# Mutating a minibinder against a DUF1330 protein

The starting design is an 82-residue minibinder that rests two helices against its target, a DUF1330 domain-containing protein from Actinomycetes.

Starting design: GKLTESEKSLRKSILKNYKTLLKLFKDFKKKGSLTKKERLHIEDLMGFLARYSEIFSEWTGDSSLEKEILKTIKEVKKAIGN

Target: MTAPAYVLVRSDDLQLTPELGEYVRSVDASLTAYGAEILVQNLPARVLEGSWGGFVTLLRFADPASAERWYDSPEYRAVRHLRQQSSTPTAIIVEGVAPGHISADLADIFGLR

Structure prediction before any mutation:
């Protein structure tokens, strides 16, 4: 079973422009086409330690390749600019872990086992 | 009481977009009509402001900003025909 991938978007200085409204109404086609699941959509983050700001969207994909294809797809590129111009965005892809992963598995990696 | 940095940041976002709604409503009252695009923009702002002012009330335990915003939203909805 392959590890999932996550796309995290942080939107600083968000302005709810007509373009952002258009984006929200139109982005589902690209997400569905590439198997994205919306886990969090445009919600503020509550900081527990360190620093963070802006609004958060979190998407889950079956694997990193799917997330990469979605981001650069014709479907998403058709609307991507509408989101980008309505905030100061940061977007990243992070690979998840295999099912059954526990924190101790990382300790084995550190210990060269 | 004093707001955390997260609460200040959320309030800033709310107030900035609230100012936009008030400006659009003032413009509507002057000209008496809305285009389809203008109506949609006002509706989106009302939804945004209702949702995030509710979150702000939950975070702070103080609903005064939410109550003011919801009162304005009710006034706007009545004026633009729901």
């Amino acid at each position: 079973m392959t590890a999932p991938a996550y796309v995290l978007v942080r939107s600083d200085d968000l302005q709810l422009t007509p373009e952002l409204g258009e984006y929200v109404r139109s982005v589902d086609a690209s997400l569905t086409a590439y198997g994205a699941e919306i886990l969090v959509q445009n919600l503020p983050a509550r900081v527990l330690e360190g620093s963070w700001g802006g609004f958060v969207t979190l998407l889950r994909f079956a694997d990193p390749a799917s997330a990469e294809r979605w981001y650069d797809s014709p479907e998403y590129r058709a609307v991507r600019h509408l989101r980008q111009q309505s905030s100061t965005p940061t977007a990243i892809i992070v690979e998840g872990v295999a099912p059954g992963h526990i924190s101790a598995d990382l300790a084995d990696i550190f210990g060269l086992r | 009481g004093k707001l955390t940095e997260s609460e200040k940041s959320l309030r800033k976002s709310i107030l900035k977009n609230y100012k936009t709604l008030l400006k659009l409503f003032k413009d509507f009252k002057k000209k008496g009509s809305l285009t389809k695009k203008e109506r949609l923009h006002i509706e989106d702002l009302m939804g945004f402001l209702a949702r995030y002012s509710e979150i702000f009330s939950e975070w702070t335990g103080d609903s005064s900003l939410e109550k003011e915003i919801l009162k304005t939203i009710k006034e706007v909805k009545k004026a633009i025909g729901n």

Helix 1 runs from S6, beside target V47, to N17, which hydrogen-bonds to the backbone of target loop residues L14 and L16. Helix 2 gathers H41, D44, L45 and F48 around target L16 and lays Y52, I55 and W59 against target P44.

All structures and changes in binding here are computed, and none has been checked by experiment. Each mutant is made from the incumbent, the best design so far, and compared with it. Residues belong to the binder unless marked as the target's.

1. Is R51G bad news for binding? Prediction: no, it is neither good nor bad. R51, on helix 2, only grazes target L43, and glycine makes no lasting contact. The long side chain seems to add little, and the starting design remains the incumbent.

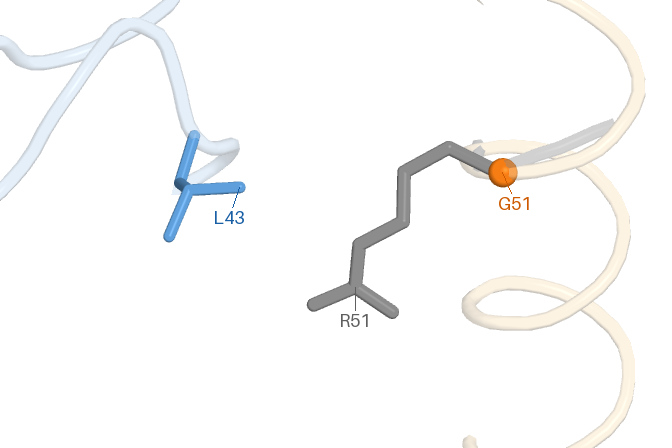
R51G beside target L43, with the old side chain in gray, the new in orange and the target in blue. Each close-up shows one of several predicted models, with close polar atoms joined by dashes; the text follows the consensus of the predictions, so the two can differ.

2. True or false: with N17D, the binder no longer binds as well as the incumbent? Prediction: false; it binds about as well. Aspartate keeps the hydrogen bond to the backbone of target L16 and rests against that residue, but drops the bond to target L14. That second bond appears dispensable. N17 stays.

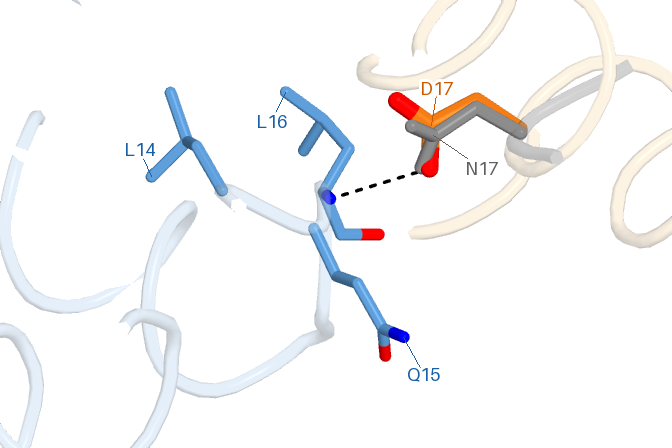
N17D with target L14, Q15 and L16.

3. Does the Y52F mutant bind more tightly or more loosely than the incumbent? Prediction: neither; it binds about as well. Removing the hydroxyl costs the hydrogen bonds to target N42, while the ring still covers target P44 and F55 and adds target L43. The ring probably matters more than the hydroxyl. Y52 stays.

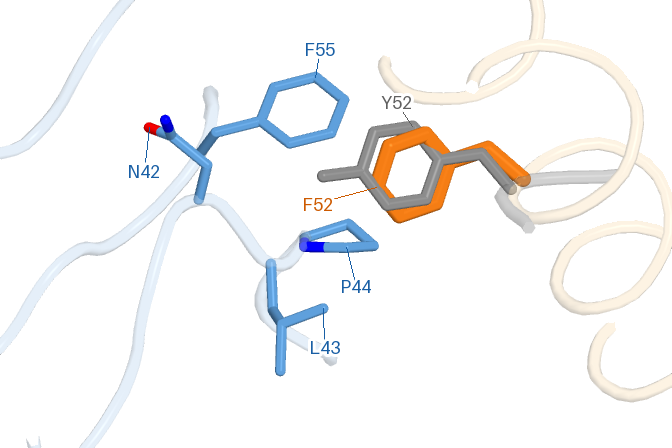
Y52F with target N42, L43, P44 and F55.

4. Does K16M affect binding? Prediction: it doesn't appear to. On helix 1, lysine leans on target Q15, whereas methionine spreads across target D13, L14 and Q15. The wider contact brings no evident benefit, and the mutation is not kept.

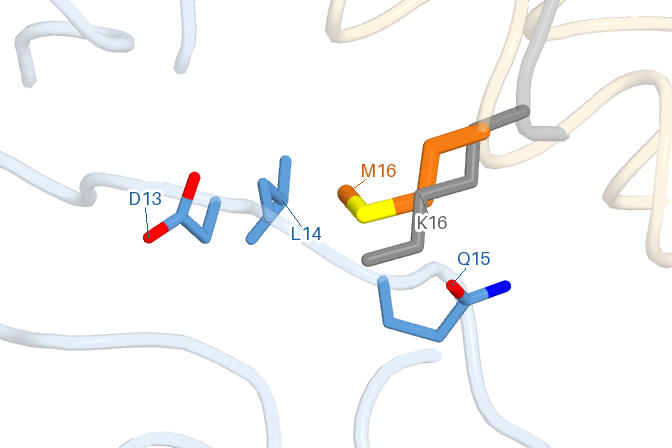
K16M with target D13, L14 and Q15.

5. Does the F48W mutant lose or gain affinity relative to the incumbent? Prediction: it gains affinity. Phenylalanine touches target L14, L16 and F55. Tryptophan keeps target L16 and trades the other two for target L20 and G21, in a helix, while Y52 also meets target L16. The larger ring plausibly helps by reaching nonpolar surface on that helix. This mutant becomes the incumbent.

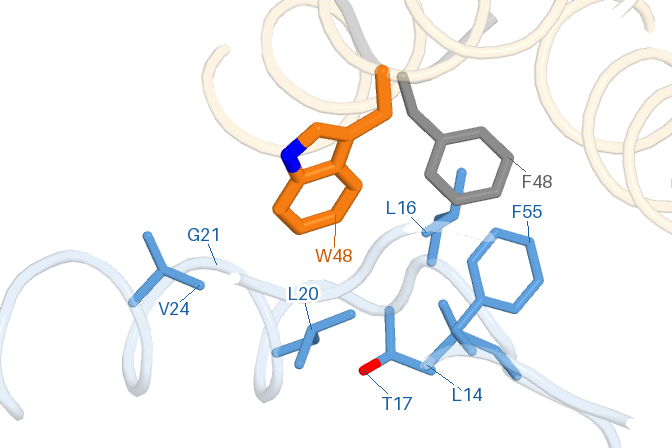
F48W with target L14, L16, L20, G21 and F55.

6. Is H41F bad news for binding? Prediction: yes, it's bad news. Histidine hydrogen-bonds to the backbone of target L16 and lies against target T17 and P18. Phenylalanine touches all three but has no polar atom to make the bond, a likely cause of the decline. Y52 also loses target L16. H41 stays.

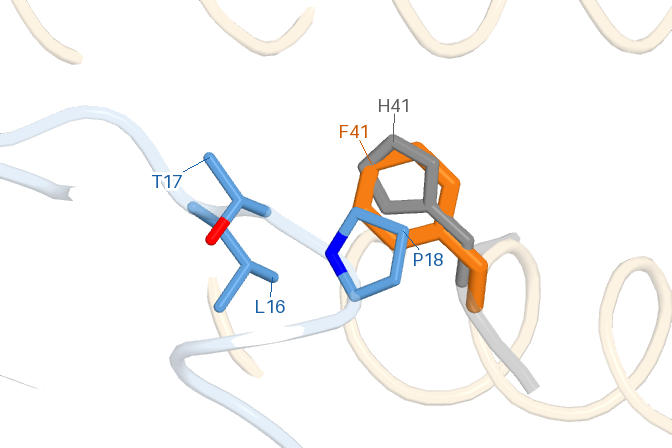
H41F with target L16, T17 and P18.

7. True or false: with H41L, the binder no longer binds as well as the incumbent? Prediction: true, it binds less well. Leucine also touches target L16, T17 and P18 without the hydrogen bond, and W48 shifts from target L20 to target F55. Neither an aromatic nor an aliphatic substitute matches histidine, which suggests that its polar ring matters. H41 is retained.

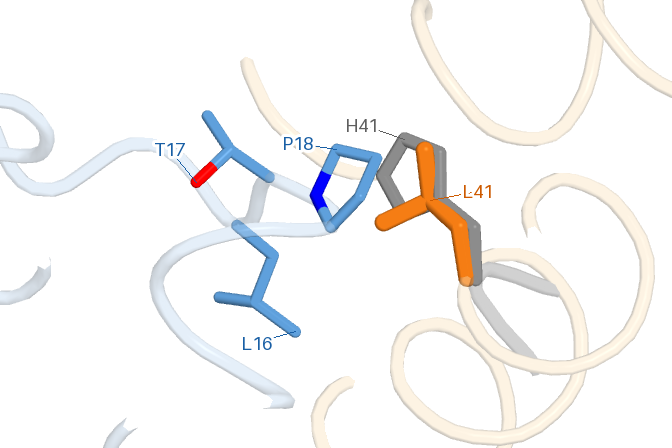
H41L with target L16, T17 and P18.

8. Does the K16Q mutant bind more tightly or more loosely than the incumbent? Prediction: neither; it binds about as well. Glutamine only brushes target Q15, where lysine rests more fully. Elsewhere, N17 gains a backbone hydrogen bond with target L14 and E7 loses a salt bridge to target R46, changes that may offset each other. K16 stays.

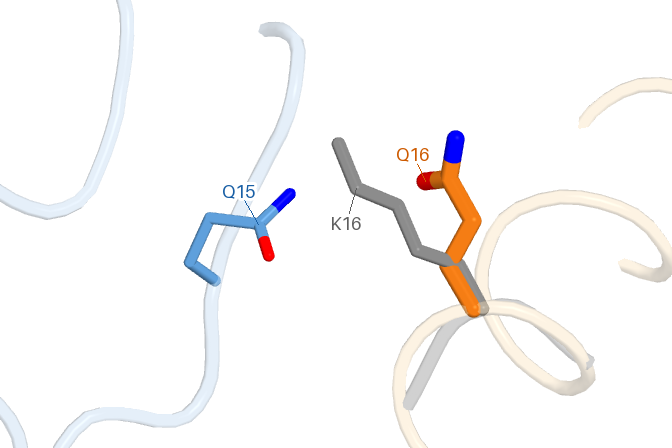
K16Q beside target Q15.

9. Does L45I affect binding? Prediction: it seems to; binding weakens. Leucine, on helix 2, sits against target L16, but isoleucine hardly reaches it, and Y52 loses touch with it too. The two side chains are equal in size, so shape is the probable cause: isoleucine branches closer to the backbone. L45 stays.

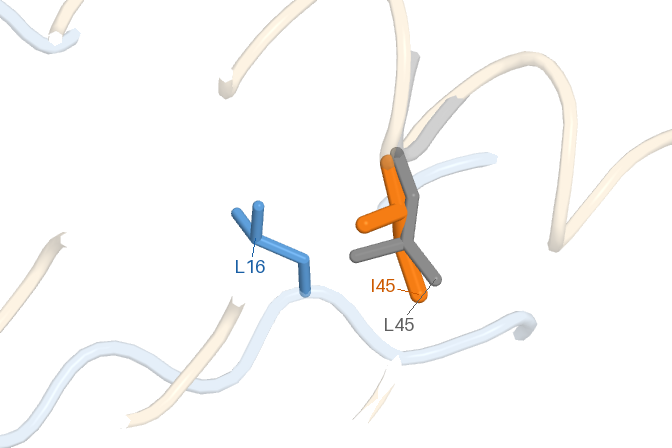
L45I beside target L16.

10. Does the W48Y mutant lose or gain affinity relative to the incumbent? Prediction: it loses affinity. Tyrosine holds on to target L16 but gives up target L20 and G21, and Y52 slips off target L16. Like phenylalanine, it lacks those helix contacts, supporting the idea that tryptophan's reach is what counts. W48 stays.

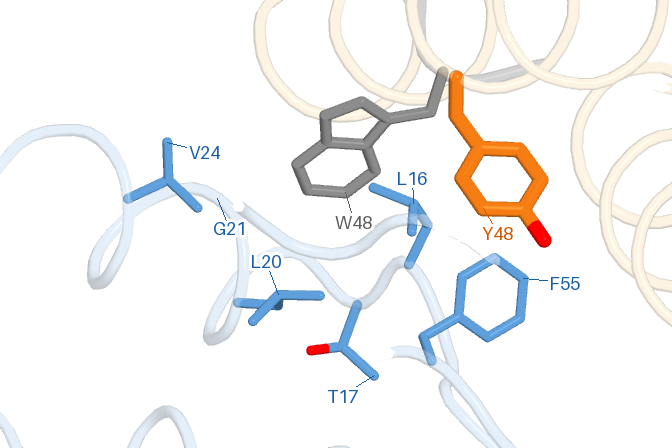
W48Y with target L16, L20, G21 and their neighbors.

11. Is N17S bad news for binding? Prediction: no, neither good nor bad. The shorter serine loses the hydrogen bond to the backbone of target L16 and scarcely meets that residue. Together with N17D, this suggests that the hydrogen bonds from position 17 contribute little. The incumbent is unchanged.

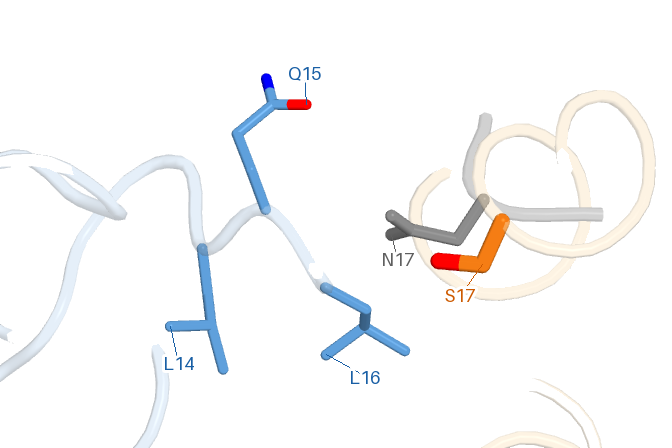
N17S with target L14, Q15 and L16.

12. True or false: with L45E, the binder no longer binds as well as the incumbent? Prediction: true, it binds less well. Glutamate still contacts target L16, but placing a charge against that nonpolar side chain is probably costly. N17 also loses its hold on target L16, and H41 its contact with target T17. L45 is retained.

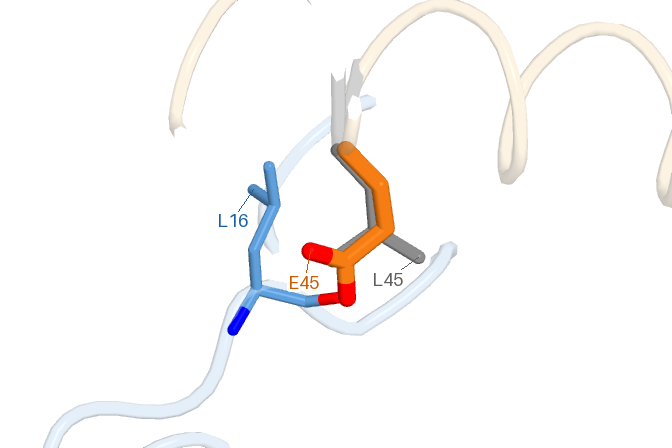
L45E beside target L16.

13. Does the D44W mutant bind more tightly or more loosely than the incumbent? Prediction: far more loosely. Aspartate, on helix 2, forms a salt bridge with target R25. Tryptophan instead touches target L16, L20, G21 and V24 and hydrogen-bonds to the backbone of target T17, while W48 loses target L20. The broken charge pair and competition between two bulky rings may outweigh the new contacts. D44 stays.

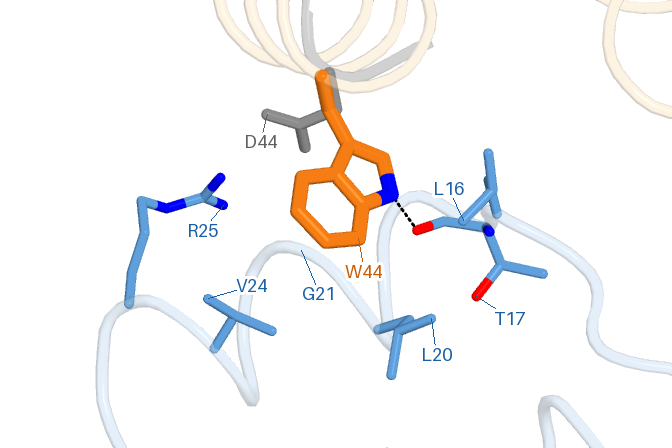
D44W with target L16, T17, L20, G21, V24 and R25.

14. Does S6D affect binding? Prediction: it seems to; binding improves. On helix 1, aspartate preserves serine's hydrogen bond to the backbone of target V47, settles against target R46 and V47, and forms a salt bridge with that arginine. The added charge pair is the likeliest reason, even though Y52 loses target P44 and W59 loses a backbone hydrogen bond to target R46. S6D joins F48W in the incumbent.

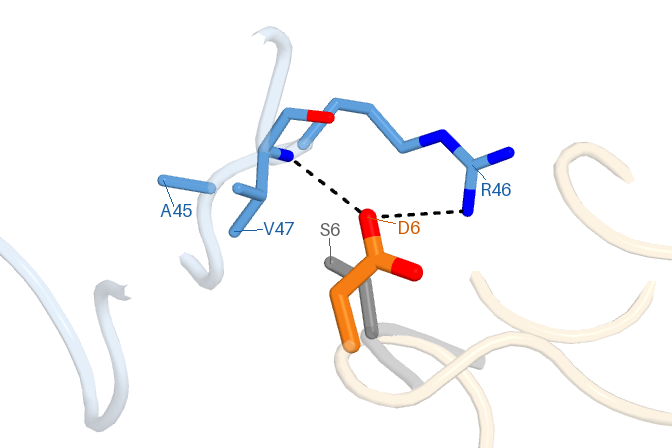
S6D with target A45, R46 and V47.

15. Does the K16R mutant lose or gain affinity relative to the incumbent? Prediction: neither gain nor loss. Arginine leaves target Q15 to touch target D13 and hydrogen-bond to the backbone of target L14. As with methionine and glutamine, the contacts move to little effect, so the position looks tolerant. K16 stays.

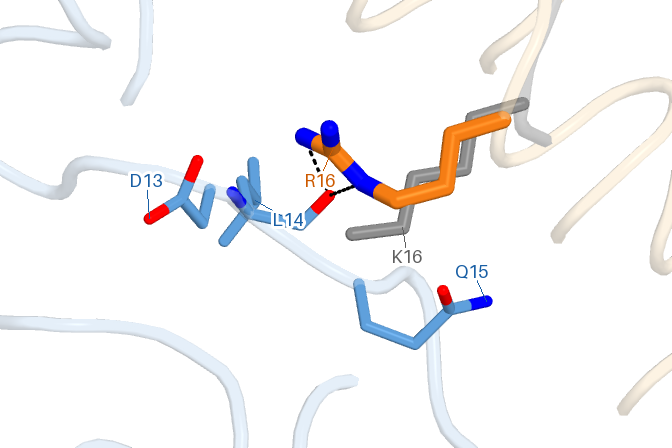
K16R with target D13, L14 and Q15.

16. Is S13F bad news for binding? Prediction: no, it's good news. Serine, on helix 1, touches only target F55, whereas phenylalanine spans target L14, L16 and F55. Its ring probably buries the nonpolar patch that F48 touches in the starting design. Other shifts may contribute, including a new salt bridge from K37 to target E19. S13F is carried into the incumbent.

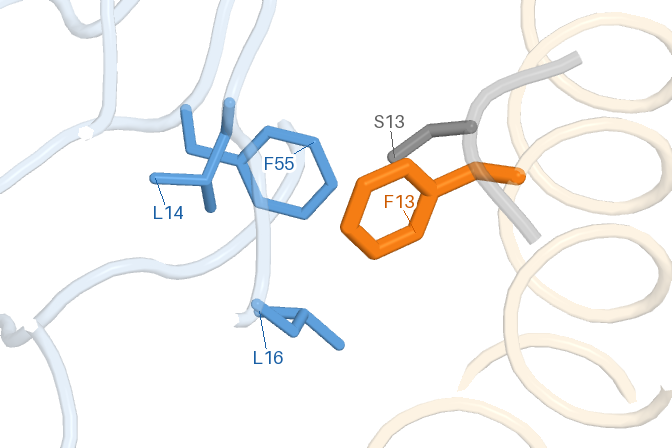
S13F with target L14, L16 and F55.

17. True or false: with W59H, the binder no longer binds as well as the incumbent? Prediction: true, it binds less well. Tryptophan, on helix 2, covers target P44, A45 and R46, while the smaller histidine reaches only the arginine. Target R46 also loses its hydrogen bond with T4 and its salt bridges with D6 and E7, so the large ring may help hold it in place. W59 stays.

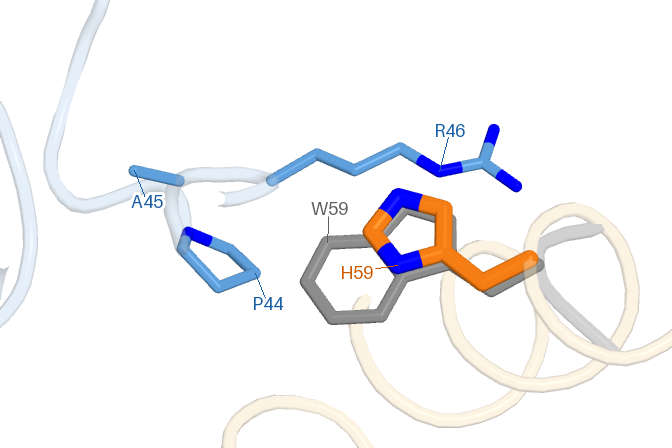
W59H with target P44, A45 and R46.

The best design overall is S6D+S13F+F48W. It is predicted to bind far better than the starting design, and its interface is modelled with confidence.

Final design: GKLTEDEKSLRKFILKNYKTLLKLFKDFKKKGSLTKKERLHIEDLMGWLARYSEIFSEWTGDSSLEKEILKTIKEVKKAIGN

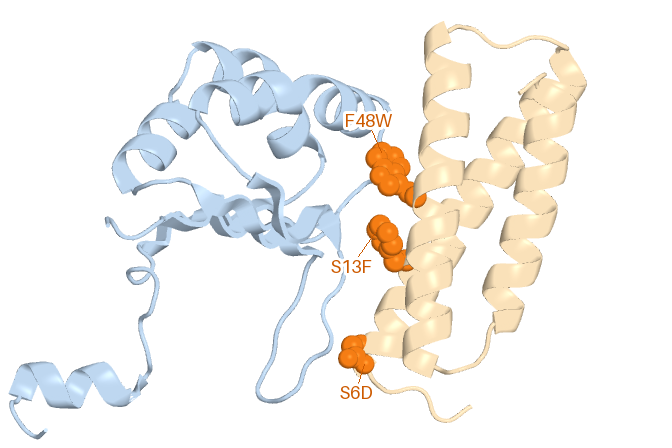
The final complex, with the target in pale blue, the binder in pale orange and the side chains of S6D+S13F+F48W as orange spheres.

Against this target, the predictions favor well-fitted nonpolar side chains around target L16: phenylalanine at 13, leucine at 45 and tryptophan at 48, which extends to target L20 and G21. They also favor histidine at 41 to bond with the target backbone, aspartates at 6 and 44 to pair with target R46 and R25 respectively, and tryptophan at 59 across the target loop from P44 to R46. Positions 16, 17 and 51 tolerate the mutations tried, and the ring at 52 can do without its hydroxyl.

The predictions argue against nonpolar replacements at 41, early branching or negative charge at 45, smaller rings at 48 or 59 and, most strongly, a bulky ring in place of the acid at 44.